# Substitutions in a minibinder against a sigma-70 region 4 domain-containing protein

The target was an RNA polymerase sigma-70 region 4 domain-containing protein from Actinomycetota.

Target sequence, possibly a single domain: MAGELGPRVVVTRDERGWRAEIPELAAQRRAGSLYALDRRVRGLLGRGWVEYDFHTGDAALDRLVAGVRAARRAAQVAEERARGLTERVIALAPGLSVRDLGVMLEISHQRVHQLLRRRGQPGEGVNGAG

Starting binder, 65 residues: NNNMDVLRELYRRQDAAKTKEEQKELLKEVKELIEKVEKSGKYIELAMAIKIFYGMFEKEYKAMQ

This is the structural model for those sequences.
Amino acid sequence: MAGELGPRVVVTRDERGWRAEIPELAAQRRAGSLYALDRRVRGLLGRGWVEYDFHTGDAALDRLVAGVRAARRAAQVAEERARGLTERVIALAPGLSVRDLGVMLEISHQRVHQLLRRRGQPGEGVNGAG
Amino acid sequence: NNNMDVLRELYRRQDAAKTKEEQKELLKEVKELIEKVEKSGKYIELAMAIKIFYGMFEKEYKAMQ
Repeated sequence: MAGELGPRVVVTRDERGWRAEIPELAAQRRAGSLYALDRRVRGLLGRGWVEYDFHTGDAALDRLVAGVRAARRAAQVAEERARGLTERVIALAPGLSVRDLGVMLEISHQRVHQLLRRRGQPGEGVNGAG
Repeated sequence: NNNMDVLRELYRRQDAAKTKEEQKELLKEVKELIEKVEKSGKYIELAMAIKIFYGMFEKEYKAMQ
């Protein structure tokens, strides 16, 4: 039973810069800026959401940062869901104009047109669906 | 990116819950997941993100009463 969660990254700040500890990998990284540190962490973990546990010395700041980051991830997944539901609506209502669908789905009619083109691409095939 | 997949799976389960009773059971399971993640103390961002999902789902469920 492998864990479903990505490795937690504990970030501390000191007078010399930033340190990341990744207990699950028994790894540590340091950098003079958080930007540089993040790139080094992503070199180990890849792209995507990294679960940071920030300890900057200011607990109120740390909590606010965690809140912002969590909100951004929740919004990202909600947007992915909206895109999936949008494709389902378009499939169920092929007789509506792109402008009408745009109003219904709160996206530009250009985006609706793009999605319709994707569904009807030459070379037909179930392997073309996402 | 396993943490994003947790959120993606919750949406998939919400979409698959076709009855109000199924939605009610899922809400209970999500609340328990939040408590489990919070008790670990190690996944602050994930716990907050799941709470955001829960809050929206609960509001939708109650509004459809």

All structures, and all gains or losses in binding, were computed rather than measured.

## 1. E45L

Binder E45, in helix 3, formed a salt bridge with target R69, hydrogen-bonded to W49 and lay against E51 and A66. Judged against the starting design, the initial reference, the predicted effect of E45L on binding was a large reduction. The variant could not be placed reliably on the target, probably because leucine could supply neither the charge nor the side-chain hydrogen bond.

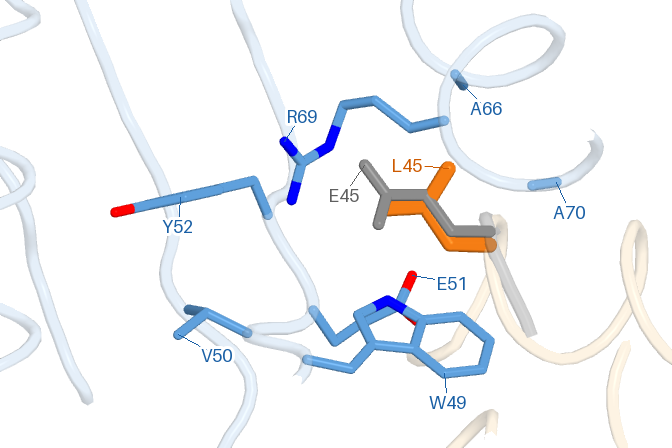
E45L overlaid on the reference pose, with the old side chain gray, the new one orange and target residues, including W49, E51 and R69, blue. Only one of the repeated predictions is pictured each time, with dashes for its possible hydrogen bonds; a bond that most other predictions lack is treated as absent in the text.

## 2. M48E/I52Q

In binder helix 3, M48 rested on target R63, A66 and A70, and I52 on A71 and A74. Modeling suggested that, upon M48E/I52Q, the binder lost much of its affinity. No dependable complex emerged. This alanine-rich surface likely offered polar groups little in return for shedding water, though neither substitution was tested alone.

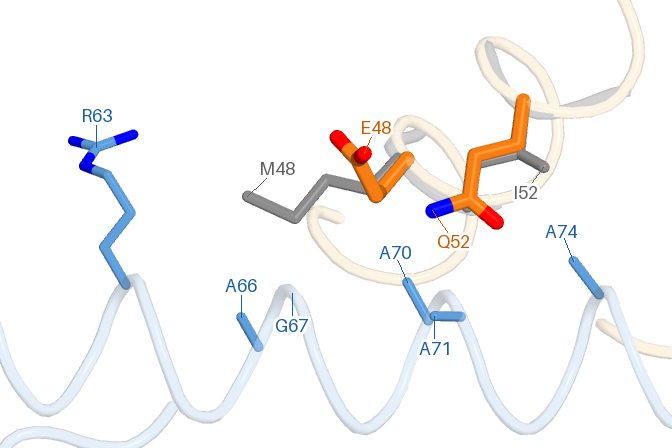
M48E/I52Q overlaid on the reference pose beside target R63, A66, A70, A71 and A74.

## 3. R8H/I52Q

Binder R8, in helix 1, paired with target E80, while I52 covered target A71 and A74. R8H/I52Q seemed to diminish predicted affinity sharply, and the binding mode became uncertain. I52Q had now appeared in two large losses, which cast suspicion on it, but a shorter, mostly neutral histidine could also have forfeited the salt bridge.

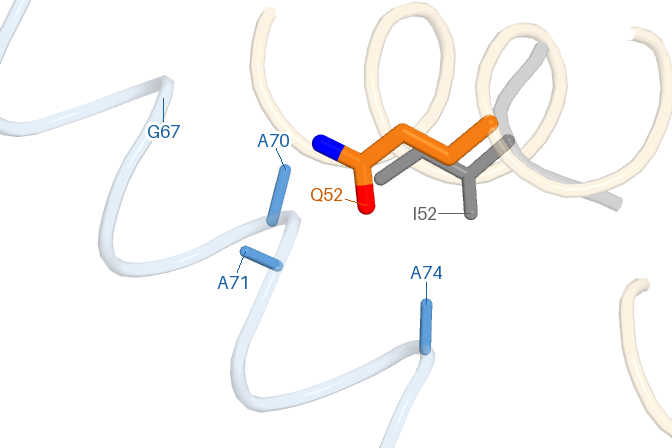
I52Q near target G67, A70, A71 and A74.

## 4. N1D/V6I

The binder's terminal N1 touched target G48 and hydrogen-bonded to the W49 backbone, while V6, in helix 1, grazed target L5. The computed effect of N1D/V6I on binding was an improvement, and this variant became the reference.

Both new residues kept the old contacts. Elsewhere, binder Y43 lost a hydrogen bond to target E24, and binder L46 lost touch with target L5, so the contacts did not explain the gain. Aspartate may have stabilized the start of the helix, or isoleucine may have suited it better than valine.

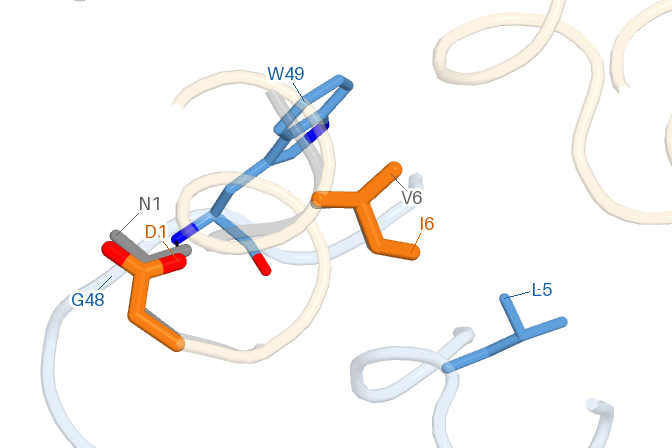
N1D/V6I with target L5, G48 and W49.

## 5. A49Q

Binder A49, in helix 3, sat against target W49 and A70. With A49Q, the binder was predicted to lose a great deal of affinity. Its position on the target was left unresolved, plausibly because glutamine could not fit a space suited to a methyl group.

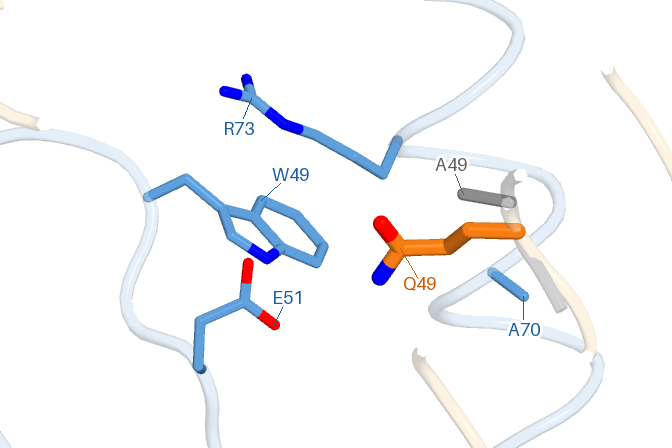
A49Q among target W49, E51, A70 and R73.

## 6. Y43F/A49S

Binder Y43, in the loop before helix 3, touched target L5, R8 and E51 and hydrogen-bonded to the G6 backbone. Binder A49 faced target W49 and A70. Y43F/A49S appeared to weaken modeled binding greatly, leaving no trustworthy arrangement of the chains. Removing the tyrosine hydroxyl may have cost a hydrogen bond, and serine may have buried an unpaired hydroxyl; either could have been responsible.

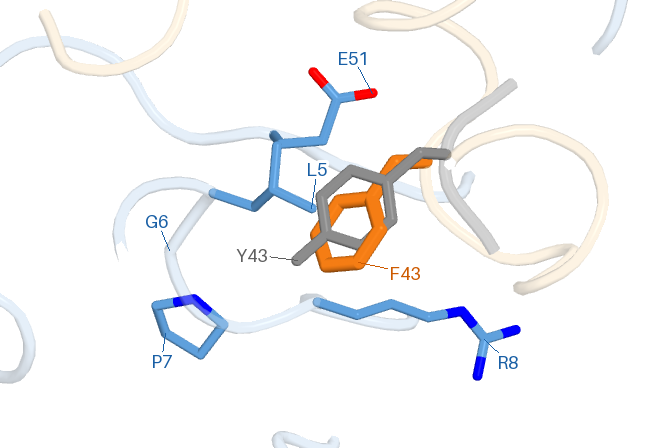
Y43F beside target L5, G6, R8 and E51.

## 7. Q23H/M56E

Neither binder Q23, in helix 2, nor M56, in helix 3, touched the target consistently. Relative to the reference, the predicted effect of Q23H/M56E was improved binding, and both substitutions were carried forward.

The new residues also lacked persistent contacts, but binder L7 now reached target R73, and binder F53 met target A74 and V77. The helices may have settled differently, or the added negative charge may have suited the arginine-rich target. Neither substitution could be credited alone.

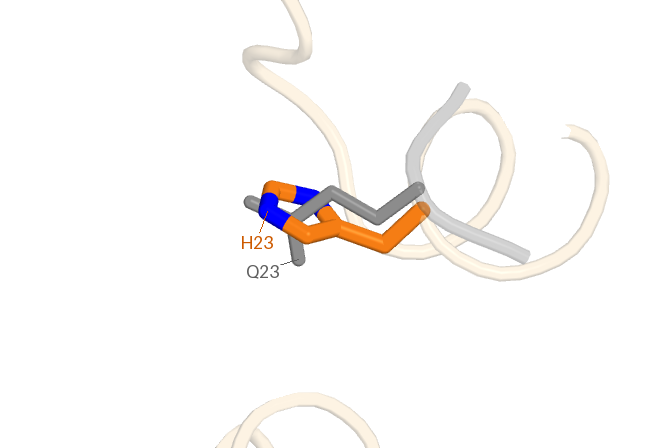
Q23H, with no target residue near enough to draw.

## 8. L26F

Binder L26, in helix 2, had no lasting contact with the target. L26F seemed to leave predicted affinity intact, and the reference stayed unchanged. Phenylalanine also remained off the interface, which probably explained the tolerance.

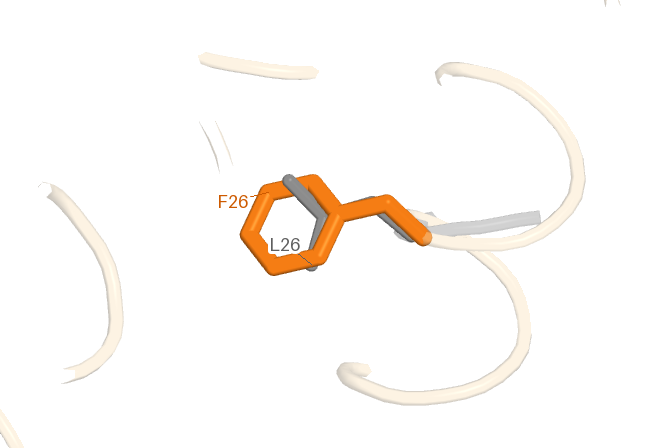
L26F, with no target residue within drawing range.

## 9. Y11E

Binder Y11, in helix 1, lay across target V77, A78 and R81. The modeled effect of Y11E was a large reduction in binding, with no well-defined complex. Glutamate might in principle have paired with R81, but losing the ring over the nonpolar V77 and A78 apparently mattered more.

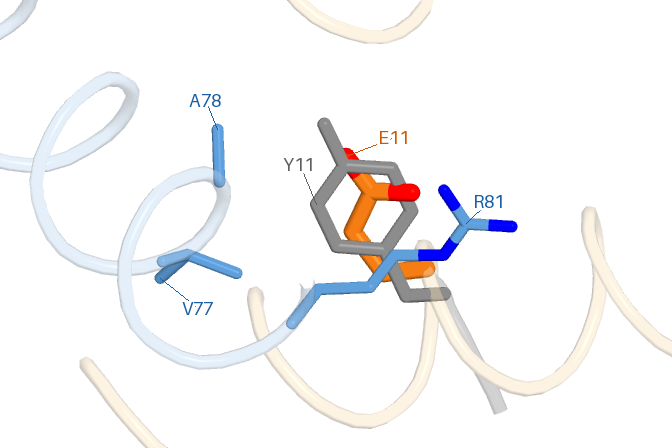
Y11E facing target V77, A78 and R81.

## 10. E45I

Binder E45 still linked target W49 and R69 through polar interactions. Modeling suggested that E45I cost the binder much of its affinity, and no reliable placement was found. Isoleucine fared like leucine, pointing to the missing carboxylate more than to a particular side-chain shape.

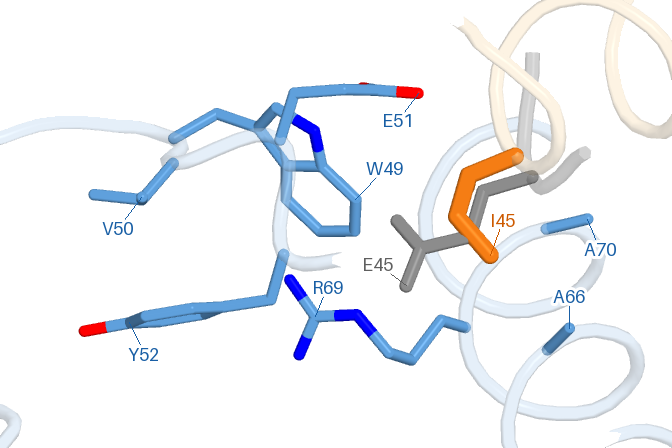
E45I near target W49, E51, A66 and R69.

## 11. I6D

Binder I6, acquired in variant 4, only brushed target L5. I6D appeared to lower computed affinity steeply, and the bound geometry became uncertain. So light a contact did not account for the loss. Aspartate may have destabilized helix 1 or been repelled by nearby target E4.

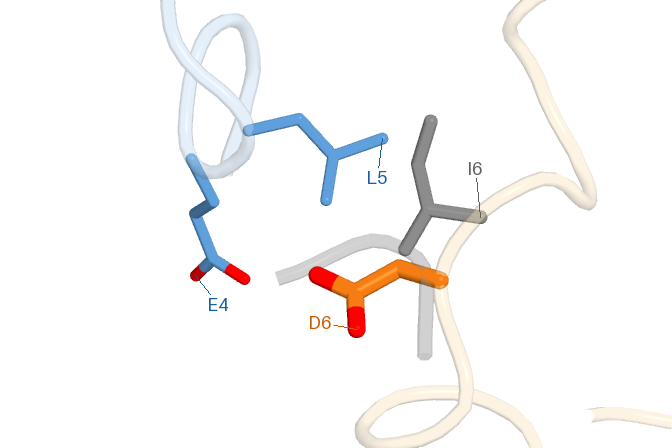
I6D beside target E4 and L5.

## 12. N2P/L7H

In binder helix 1, N2 touched target E4 and L5 and hydrogen-bonded to the E4 backbone, while L7 nestled against target W49, R73 and V77. The predicted result of N2P/L7H was much weaker binding.

P2 merely skimmed target E4 and G6, and H7 kept R73 and V77 but lost W49. Binder N3 and E45 found new contacts, while binder Y43 and I44 lost hydrogen bonds to target G6 and E51, respectively. Proline's inability to donate a hydrogen bond, histidine's polarity, or both may have shifted the interface.

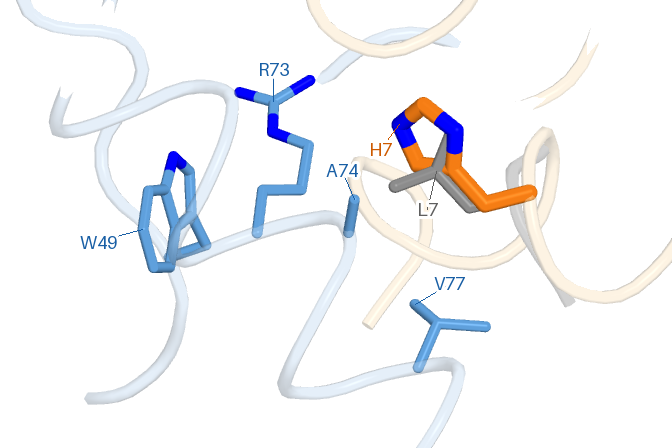
L7H among target W49, R73, A74 and V77.

## 13. F53L

Binder F53, in helix 3, had contacted target A74 and V77 since variant 7. Upon F53L, the binder gained affinity in the model, making this variant the new reference. Leucine made only glancing contact with A74, so added packing against the target did not explain the gain. A smaller side chain perhaps let neighboring residues sit with less strain.

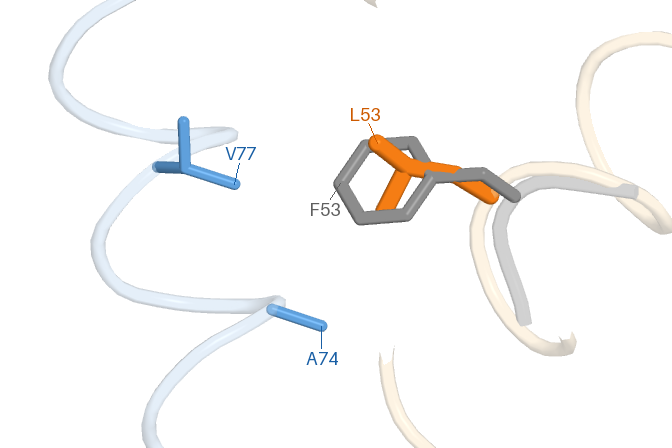
F53L opposite target A74 and V77.

## 14. Y43N/E45Y

Binder Y43 engaged target L5, G6, R8 and E51, and binder E45 held its polar links to target W49 and R69. Y43N/E45Y seemed to diminish predicted affinity severely, and the chains found no convincing fit. The pair removed both an aromatic surface and a carboxylate, either of which might have sufficed.

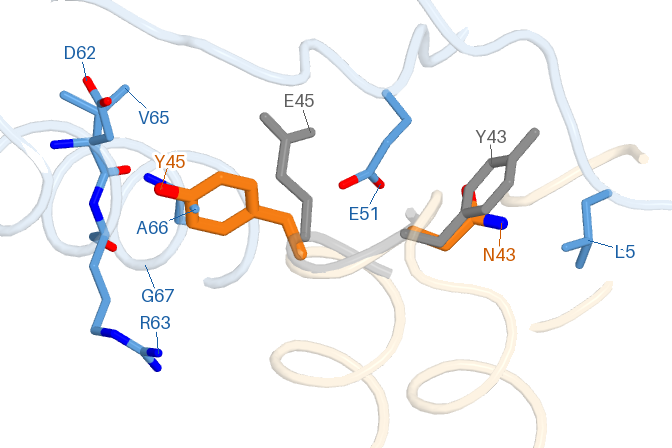
Y43N/E45Y overlaid on the reference pose near target L5, E51, R63 and A66.

## 15. E9T/L46R

Binder E9, in helix 1, had no regular target partner. L46, in helix 3, leaned on target W49 and hydrogen-bonded through its backbone to target E51. The computed effect of E9T/L46R on binding was a large reduction, and the complex was poorly defined. Putting a long, charged side chain in place of leucine at W49 was the likelier cause, although threonine could also have weakened helix 1.

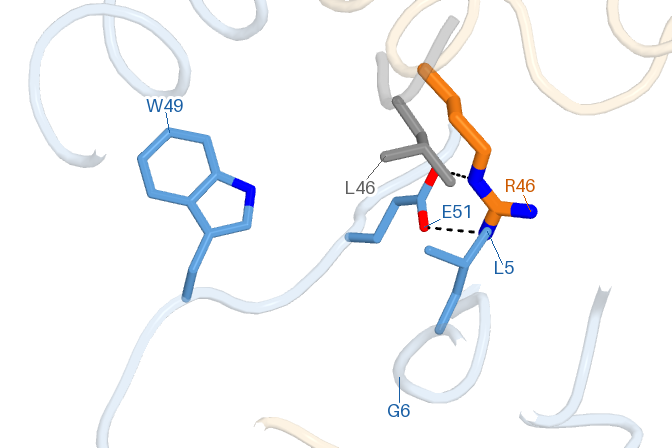
L46R with target L5, G6, W49 and E51.

## 16. V30T/E60D

Binder V30, in helix 2, and E60, in helix 3, made no sustained target contacts. Modeling suggested that the binder retained its affinity upon V30T/E60D, and the pair was not carried forward. Neither new residue engaged the target, consistent with modest changes outside the interface mattering little.

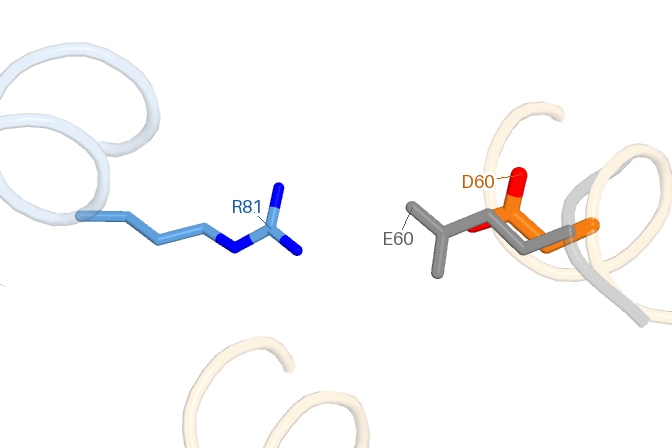
E60D with target R81.

## 17. N2R

Binder N2 touched target E4 and L5 and by now hydrogen-bonded to both backbones. N2R appeared to leave modeled affinity about the same, so the reference kept asparagine. Arginine formed a salt bridge with target E4 and lay along E4, L5 and G6, while binder L46 regained target L5. These gains probably offset the lost hydrogen bonds.

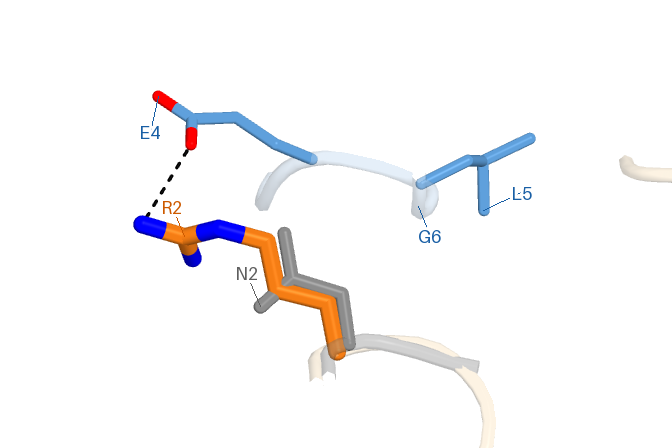
N2R alongside target E4, L5 and G6.

## 18. Y11F/L46K

Binder Y11 covered target V77, A78 and R81, while L46 met target W49 and made a backbone hydrogen bond to E51. Against the reference, the predicted effect of Y11F/L46K was a large drop in binding.

F11 preserved the tyrosine's contacts. K46 exchanged the leucine's interactions for a salt bridge with target E51 and a hydrogen bond to the L5 backbone, and binder N2 lost contacts with target E4 and L5. Together with variant 15, this suggested that position 46 needed a nonpolar side chain, though it was never changed alone.

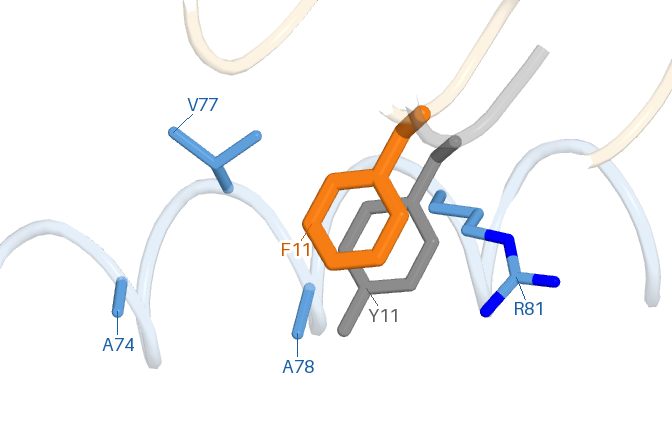
Y11F facing target A74, V77, A78 and R81.

## 19. E45M

Binder E45 remained paired with target R69 and W49, despite sitting near the like charge of target E51. With E45M, the binder was predicted to lose much of its affinity and could not be positioned with any certainty. Even a flexible side chain of similar size did not replace glutamate, reinforcing the inference that its polar interactions mattered.

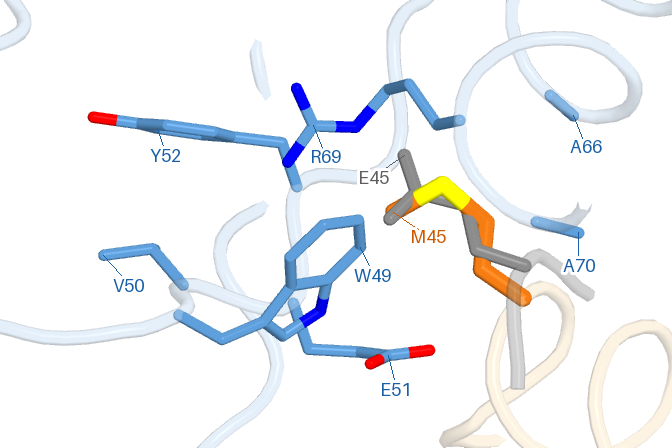
E45M near target W49, E51, A66 and R69.

## The final design and what the predictions favored

The best design was variant 13, which carried N1D/V6I/Q23H/F53L/M56E. It was predicted to bind far better than the start, with a confidently modeled interface.

Final sequence: DNNMDILRELYRRQDAAKTKEEHKELLKEVKELIEKVEKSGKYIELAMAIKILYGEFEKEYKAMQ

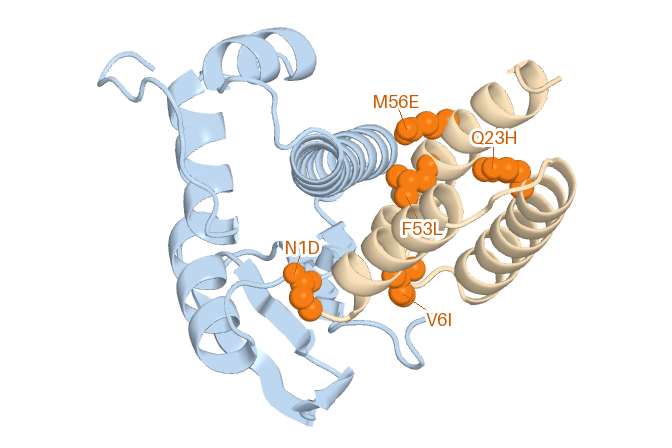
The final complex, with the target pale blue, the binder pale orange and side chains differing from the start as orange spheres.

The predicted gains came from peripheral or noncontacting positions while the central contacts were preserved. In the final model, binder E56 also formed a salt bridge with target R81, a pairing not evident when it was introduced, and binder L33 touched target M1.

Around target W49, the predictions favored nonpolar contact from binder L7 and L46 and a small alanine at 49. Beside these they favored glutamate at 45, linking target W49 and R69, and tyrosine at 43, reaching the target's N-terminal segment. The backbone of binder residues 44 to 46 hydrogen-bonded to target E51.

Along the target's alanine-rich helix, the favored design presented hydrophobic M4, M48 and I52 and an aromatic ring at 11, with leucine preferred over phenylalanine at 53. Salt bridges from binder R8 to target E80 and from binder D15 to target R81 bordered this patch. The evidence was most direct at binder positions 11, 45, 49 and 53, which were changed singly; M4 and D15 were never varied.

The predictions argued against hydrophobic replacements for binder E45, glutamine at 49, and acidic residues at 6 or 11. Less directly, paired substitutions argued against positive charge at 46, polar residues at 7, 48 or 52, proline at 2, and giving up the tyrosine at 43.